Researcher: The target is a HicB-like antitoxin of toxin-antitoxin system domain-containing protein from Cytophagales, possibly just one domain of it.

Target sequence: MHEMKSRNYKVHITKQEDGGYMANIPSLQHCFSFGETIEEAIEHVKEALEGVLMVMEEKGLPIPDDNDVIEASITISESSSKNRLSNLVSA

Starting nanobody sequence: QVQLQESGGGLVQAGGSLRLSCAVSGSISNFLFMDWYRQAPGKQRELVASLTGDGSTHYADSVKGRFTITRDNAKNTVYLQMNSLKPEDTAVYYCHAVRFSERTGVLLEHYWGQGTQVTVSS

Modelled complex:
């Protein structure tokens, strides 16, 4: 009985202008899919990812992981910034 | 209807060099993998070099440092530069490419060339 391998990948979802959604895997270039709903886009990109990983395994290529993908956020406060973003040299 | 056509094979003396070309009948910018495989008589087909869409390369241990895979997106062509050739490099070399189906977006399409013979004399 083979042990099932489990890997985690971040998925980025972008709402499209036509109302659909694109899902992409930032750790794998060209791995993206579309859906009419977020759930459909995720399901499609999961299927695409599984196919890519299977091909990489068959070739003996190193399987990328998500460890090098760092997500961060930046918060900008207008009350504390004193126009720093628009007037960096005003001081 | 993507087609792959290899060229540049031939007879060469040990220590020599060859450059194989794989002309693709369409854009190569959306391919996930572009590869060279080889098959020597009595052996299984083996991966020689792989170029992923992000530009990363991978080589079989037997060719590291001697072979280089590159691509030219403007010419839709993949190359294998083979230096310091050895008799054990004698094989038919196949171009191979993989992309997502444009119709489904999730299924992979595999394309193979017909192969080009490389013969390295001792």
């Amino acid at each position: 009985m083979h042990e099932m391998k489990s890997r985690n990948y971040k998925v980025h979802i972008t709402k499209q202008e036509d109302g659909g959604y694109m899902a992409n895997i930032p750790s794998l270039q060209h791995c993206f899919s579309f859906g009419e709903t977020i759930e459909e886009a995720i399901e499609h990109v999961k299927e695409a990812l599984e196919g890519v990983l299977m091909v990489m395994e068959e070739k003996g290529l190193p399987i990328p992981d998500d460890n090098d993908v760092i997500e961060a956020s930046i918060t900008i406060s207008e009350s504390s910034s004193k126009n720093r973003l628009s007037n960096l040299v005003s001081a | 209807q993507v087609q792959l056509q290899e060229s540049g094979g031939g007879l060469v003396q040990a220590g020599g060099s060859l450059r194989l070309s794989c002309a693709v009948s369409g854009s190569i910018s959306n391919f996930l993998f572009m590869d060279w495989y080889r098959q020597a008589p009595g052996k299984q087909r083996e991966l020689v070099a792989s170029l992923t869409g992000d530009g990363s390369t991978h080589y079989a241990d037997s060719v590291k440092g001697r072979f280089t895979i590159t691509r030219d997106n403007a010419k839709n062509t993949v190359y294998l530069q083979m230096n310091s050739l050895k008799p054990e490099d004698t094989a038919v070399y196949y171009c191979h490419a993989v992309r997502f189906s444009e119709r489904t977006g999730v299924l992979l399409e595999h394309y193979w060339g017909q192969g080009t013979q490389v013969t390295v004399s001792s």

Modeller: All the structures and binding outcomes here are computed predictions, not measurements.

Researcher: The first mutant changes the binder's phenylalanine 33 to leucine, aspartate 35 to tyrosine, glycine 53 to leucine and phenylalanine 100 to asparagine. What do those residues touch, and what happens?

Modeller: Phe33 lies against the target's Val52, Val55, Met56, Lys59 and Leu61, and Asp35 forms a salt bridge with that lysine. Gly53 grazes target Gln29 and His30, while Phe100 covers target Cys31, Ala48 and Val52. The mutant is expected to reduce affinity greatly, and no reliable binding arrangement emerges. Losing both hydrophobic cover and a charge pair is a plausible cause.

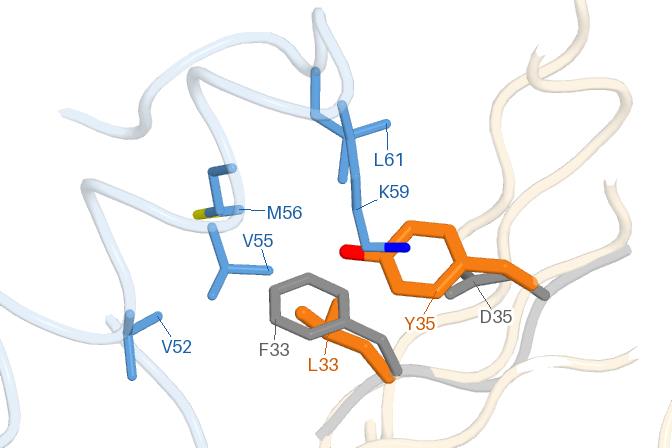
Phenylalanine 33 to leucine and aspartate 35 to tyrosine, overlaid on the earlier pose, with old side chains gray, new ones orange and target Val52, Val55, Met56, Lys59 and Leu61 blue. In every panel, a dashed line is a polar contact in that particular model; some don't hold up in repeat predictions, and the text doesn't count them.

Researcher: From the starting design again, what about serine 29 to histidine, phenylalanine 33 to aspartate, aspartate 54 to asparagine and phenylalanine 100 to valine?

Modeller: Ser29 skims target His30, Asp54 meets target Gln29 with a backbone hydrogen bond, and both phenylalanines cover largely nonpolar surface. The modelled interface deteriorates sharply, leaving the binder's placement uncertain. Burying a charge at position 33 is probably costly, though the other replacements may contribute.

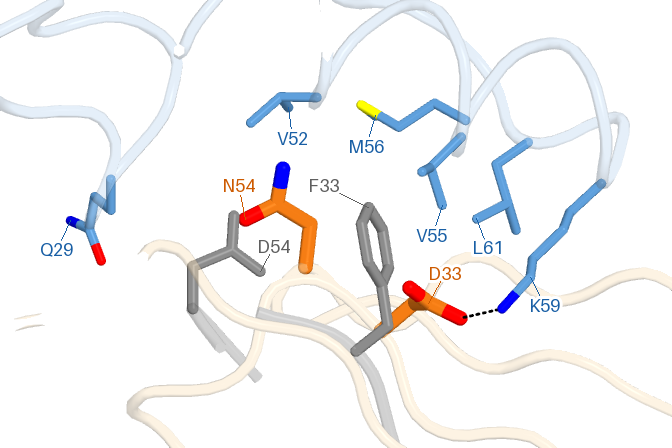
Phenylalanine 33 to aspartate and aspartate 54 to asparagine, with target Gln29, Val52, Val55, Met56, Lys59 and Leu61.

Researcher: What does glycine 105 to tyrosine do, in the CDR3 loop?

Modeller: Gly105 hardly reaches the target's Phe32, Ser33 and Ala48. This replacement is expected to enhance affinity, and the mutant becomes the current lead. Tyr105 lies along the target strand at Phe32, Ser33 and Phe34, and binder Val106 gains contact with target Glu47. The ring likely covers surface that glycine, having no side chain, leaves bare.

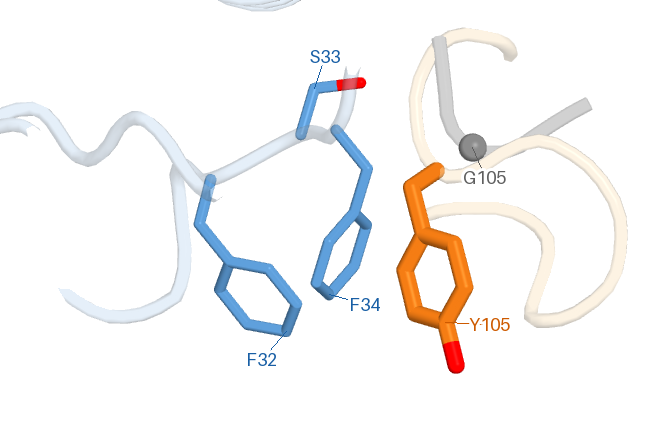
Glycine 105 to tyrosine, with target Phe32, Ser33 and Phe34.

Researcher: How about serine 29 to alanine, histidine 58 to tyrosine and leucine 107 to glutamine?

Modeller: In the current lead, Ser29 has a backbone hydrogen bond to target His30, His58 in CDR2 rests on target Leu61, and Leu107 has no consistent partner. The modelled interface improves, so all three carry forward. Ala29 keeps the backbone bond, Gln107 stays free, and Tyr58 reaches target Pro62 as well as Leu61. The larger ring may suit this nonpolar loop, but its effect is not isolated.

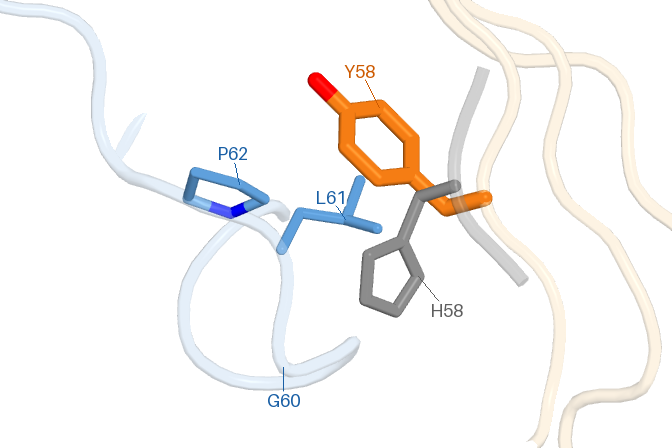
Histidine 58 to tyrosine, with target Gly60, Leu61 and Pro62.

Researcher: And valine 106 to threonine?

Modeller: Val106 sits against His44 and Glu47 on the target helix. The replacement is expected to hurt, and the current lead stands. Thr106 touches the same residues, but binder Tyr105 loses a backbone hydrogen bond that it makes to target Ser33 in the current lead. Exchanging a methyl for a hydroxyl may subtly alter how the loop sits.

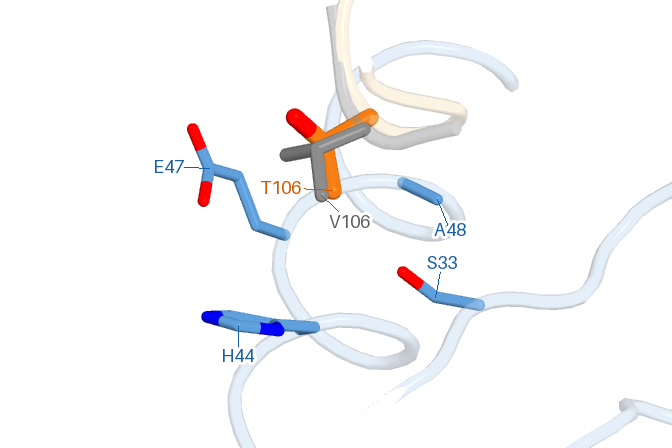
Valine 106 to threonine, with target Ser33, His44, Glu47 and Ala48.

Researcher: What follows from aspartate 35 to alanine, glycine 53 to leucine and phenylalanine 100 to alanine?

Modeller: Asp35 pairs with target Lys59, Gly53 brushes target Gln29 and His30, and Phe100 contacts target His30, Cys31, Ala48 and Val52. A large reduction in affinity is expected. No dependable complex emerges, perhaps because alanines supply neither the charge nor the bulk, or because leucine crowds the tight space at position 53.

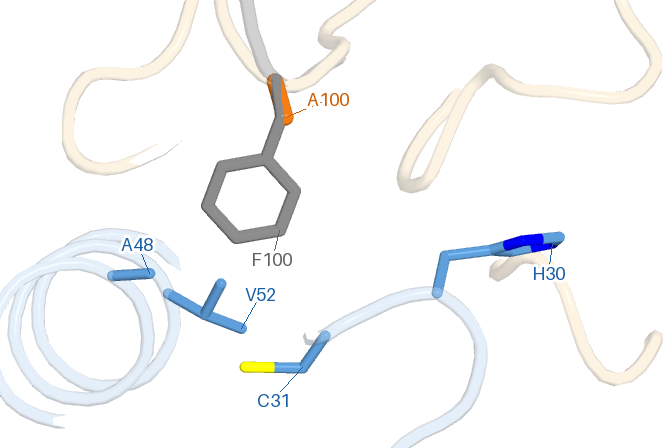
Phenylalanine 100 to alanine, overlaid on the earlier pose, with target His30, Cys31, Ala48 and Val52.

Researcher: Take asparagine 30 to leucine, phenylalanine 100 to leucine, threonine 104 to serine and valine 106 to threonine. How does that mutant fare?

Modeller: Asn30 and Thr104 only graze target His30 and Ser33, respectively. Phe100 has the contacts just described, and Val106 meets target His44 and Glu47. Together the replacements are expected to help, and this becomes the current lead.

Leu30 now settles against target His30. Leu100 keeps target Cys31 and Ala48, while binder Leu32 picks up target Val52. Ser104 and Thr106 retain their predecessors' contacts, and Asp54 loses its backbone bond to target Gln29. Hydrophobic repacking may explain the gain, but no replacement can take sole credit. Thr106, unfavorable alone, may simply be carried along.

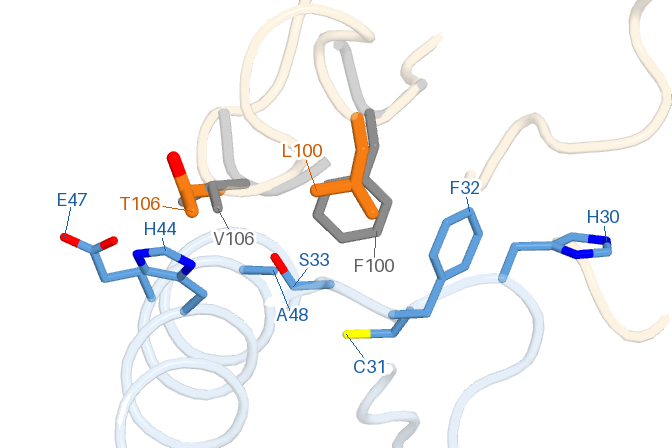
Phenylalanine 100 to leucine and valine 106 to threonine, with target His30, Cys31, Phe32, Ser33, His44, Glu47 and Ala48.

Researcher: What about aspartate 54 to proline, in CDR2?

Modeller: Asp54 still leans on target Gln29. The modelled interface deteriorates markedly, so aspartate stays. Pro54 also touches Gln29, and binder Phe31 even gains a backbone hydrogen bond to target His30, so the contacts do not explain the result. The loop may need aspartate's polarity or backbone geometry.

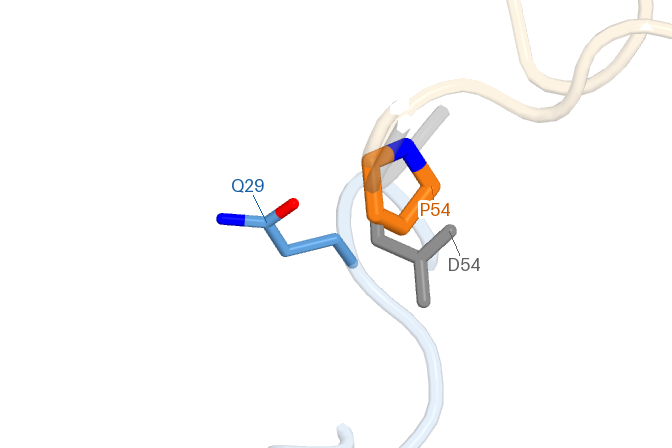
Aspartate 54 to proline, with target Gln29.

Researcher: And arginine 103 to serine, in CDR3?

Modeller: Arg103 makes no lasting contact with the target. Predicted affinity is essentially unchanged, and the current lead keeps arginine. Serine finds no partner either, which suggests this side chain contributes little to the interface.

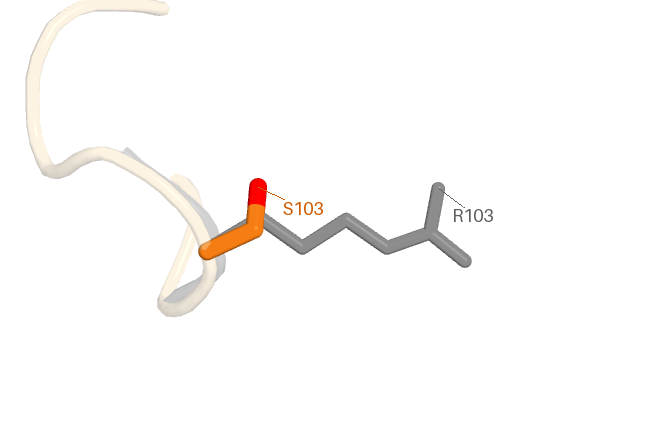
Arginine 103 to serine, with no target residue near enough to draw.

Researcher: What happens with leucine 30 to methionine, leucine 100 to tyrosine and leucine 108 to tyrosine?

Modeller: On the target, Leu30 touches His30, Leu100 touches Cys31 and Ala48, and Leu108 touches Gly51 and Val52. The combination is expected to hurt badly and is dropped. There is no trustworthy pose to inspect, but tyrosines may be too long or too polar where the binder closely approaches the helix at its small Ala48 and Gly51.

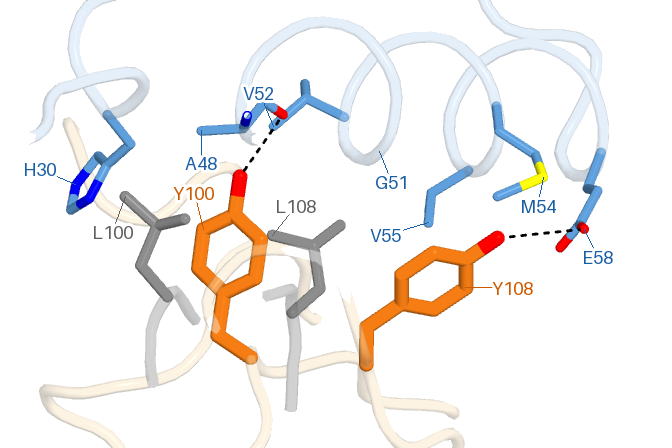
Leucine 108 to tyrosine and leucine 100 to tyrosine, with target residues including His30, Ala48, Gly51 and Val52.

Researcher: How about leucine 32 to threonine, serine 50 to valine, aspartate 54 to serine and leucine 108 to serine?

Modeller: Leu32 nestles against target His30, Cys31 and Val52. Ser50 meets target Leu61, Asp54 target Gln29, and Leu108 target Gly51 and Val52. This mutant is expected to reduce affinity severely, and its docking is unresolved. Shorter polar residues in place of the leucines probably uncover the surface around Val52, although losing Asp54 could matter too.

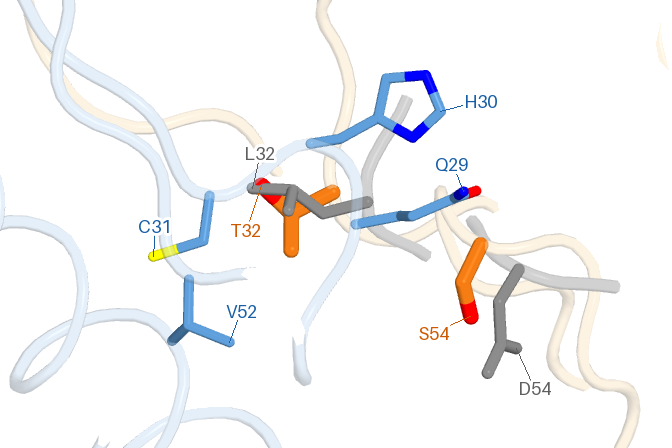
Leucine 32 to threonine and aspartate 54 to serine, with target Gln29, His30, Cys31 and Val52.

Researcher: What does aspartate 35 to glutamate do?

Modeller: Asp35 holds the salt bridge to target Lys59. The replacement is expected to hurt greatly, so the current lead remains. Although the charge is preserved, the binder has no convincing placement. The likely lesson is that this site needs a particular reach, and glutamate's extra methylene does not fit.

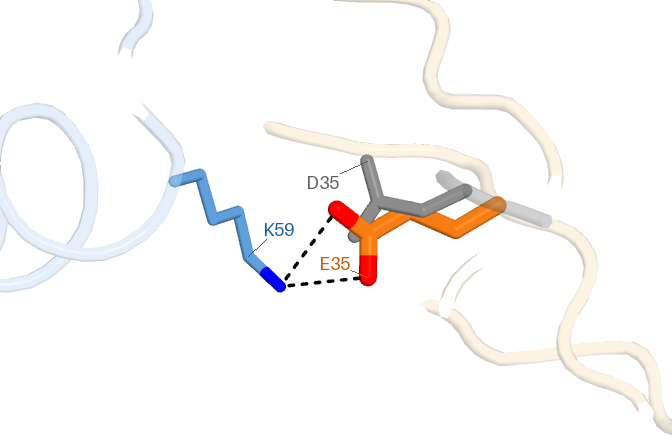
Aspartate 35 to glutamate, with target Lys59.

Researcher: And threonine 52 to leucine, tyrosine 105 to leucine and threonine 106 to valine?

Modeller: Thr52 skims target Leu61. Tyr105 spans target Phe32 to Phe34, with its backbone bond to Ser33, and Thr106 meets target His44 and Glu47. The modelled interface deteriorates, and none of these is kept. Leu52 only brushes target Met56 and Leu61, and Val106 has the same partners as threonine. Leu105 retains the bond but misses target Phe34, so reduced strand coverage is a possible cause.

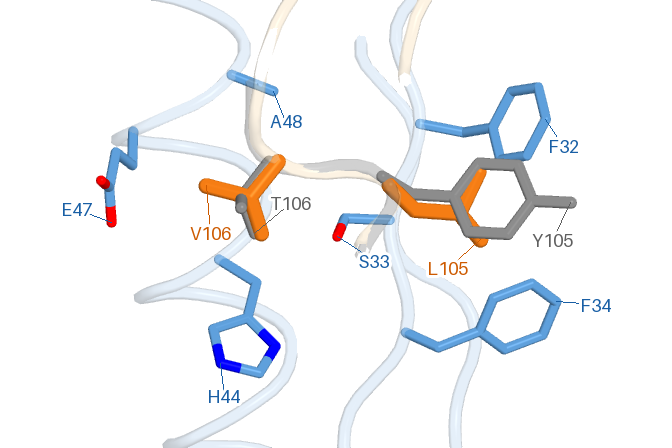
Tyrosine 105 to leucine and threonine 106 to valine, with target Phe32, Ser33, Phe34, His44, Glu47 and Ala48.

Researcher: What about aspartate 54 to leucine?

Modeller: Asp54 lies against target Gln29. Leucine is expected to reduce affinity substantially and is not adopted. It keeps that contact, so again the contacts offer no explanation. Since leucine and proline both fare poorly, the loss of something aspartate supplies seems a likelier cause than proline's rigidity alone.

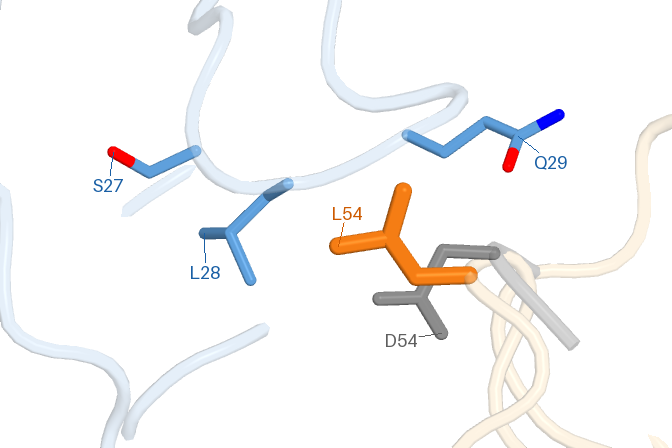
Aspartate 54 to leucine, with target Ser27, Leu28 and Gln29.

Researcher: Consider phenylalanine 31 to leucine, phenylalanine 33 to methionine, aspartate 54 to histidine and tyrosine 58 to methionine. What is predicted?

Modeller: Phe31 grazes target His30, and Phe33 covers target Val52, Val55, Met56, Lys59 and Leu61. Asp54 meets target Gln29, and Tyr58 target Leu61 and Pro62. Here the modelled interface deteriorates greatly. The binder shifts, with Met33 losing Val52 and Met58 trading Pro62 for target Gly60. Leu31 and His54 make only glancing contact, and Leu30 leaves target His30. Flexible methionines may anchor less well than rings, but Asp54 is lost too.

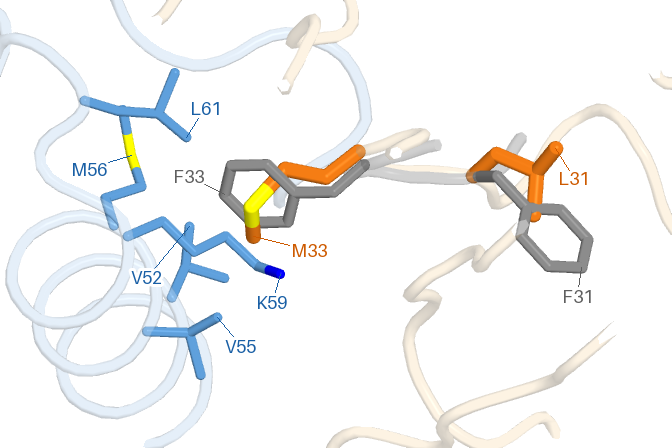
Phenylalanine 33 to methionine and phenylalanine 31 to leucine, with target Val52, Val55, Met56, Lys59 and Leu61.

Researcher: How do serine 50 to glutamate, threonine 52 to serine and leucine 108 to threonine compare with the current lead?

Modeller: Ser50 rests on target Leu61, which Thr52 just reaches, and Leu108 covers target Gly51 and Val52. These replacements are expected to hurt severely, and no clear binding mode emerges. A charge beside Leu61 and less hydrophobic cover on the helix are both plausible reasons.

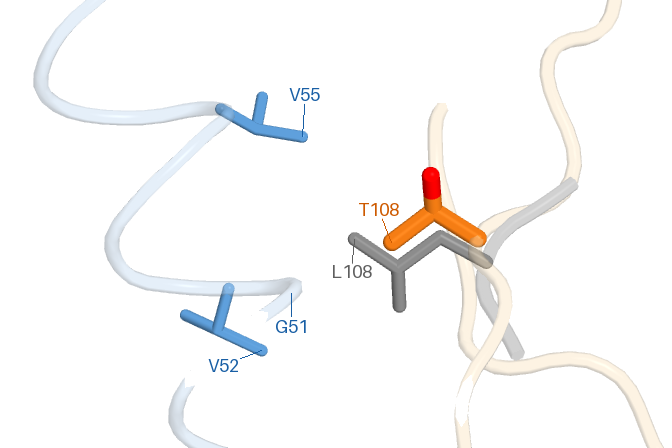
Leucine 108 to threonine, with target Gly51, Val52 and Val55.

Researcher: What about leucine 30 to asparagine, tyrosine 58 to histidine and tyrosine 105 to leucine?

Modeller: Leu30 contacts target His30, Tyr58 target Leu61 and Pro62, and Tyr105 target Phe32 to Phe34. The mutant is expected to reduce affinity sharply. Asn30 scarcely reaches His30, His58 loses Pro62, and Leu105 loses Phe34 while keeping the backbone bond to target Ser33. Thinner packing at separate sites probably adds up.

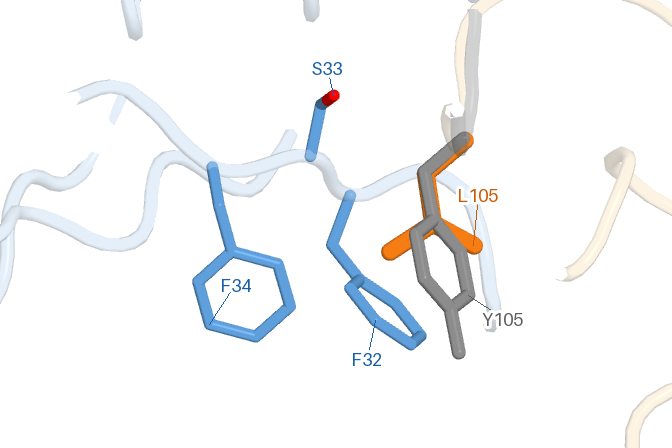
Tyrosine 105 to leucine, with target Phe32, Ser33 and Phe34.

Researcher: Which design comes out best overall?

Modeller: The current lead, with Ala29, Leu30, Tyr58, Leu100, Ser104, Tyr105, Thr106 and Gln107. These replacements together are expected to enhance affinity greatly over the start, though confidence in the modelled interface is moderate.

Final sequence: QVQLQESGGGLVQAGGSLRLSCAVSGSIALFLFMDWYRQAPGKQRELVASLTGDGSTYYADSVKGRFTITRDNAKNTVYLQMNSLKPEDTAVYYCHAVRLSERSYTQLEHYWGQGTQVTVSS

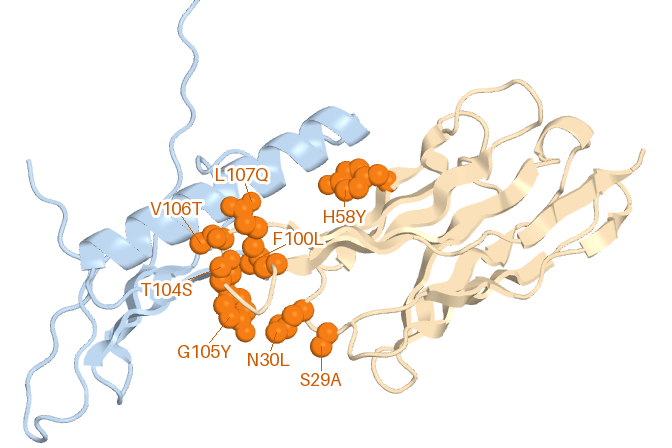
The whole final complex, with the target pale blue, the binder pale orange and side chains that differ from the start as orange spheres.

Researcher: What does this target want from a binder?

Modeller: The predictions favor broad hydrophobic coverage beside a precisely placed charge. Binder Phe33 covers the patch around target Val55 and Met56, with Leu32, Leu100 and Leu108 covering the neighboring surface around target Cys31, Ala48 and Val52. Target Lys59 takes a salt bridge from the short Asp35, supported by the framework's Tyr37 and Leu47.

They also favor an aromatic ring at binder position 105 along the target strand, the only gain traced to a single replacement. Tyr58 against target Leu61 and Pro62, and Leu30 against target His30, look useful, though that evidence comes from combined changes.

The predictions argue against lengthening Asp35 or putting proline or leucine in place of Asp54. Less directly, they disfavor small polar or charged residues at the hydrophobic positions, and tyrosines at binder positions 100 and 108, where leucines appear to fit the target helix.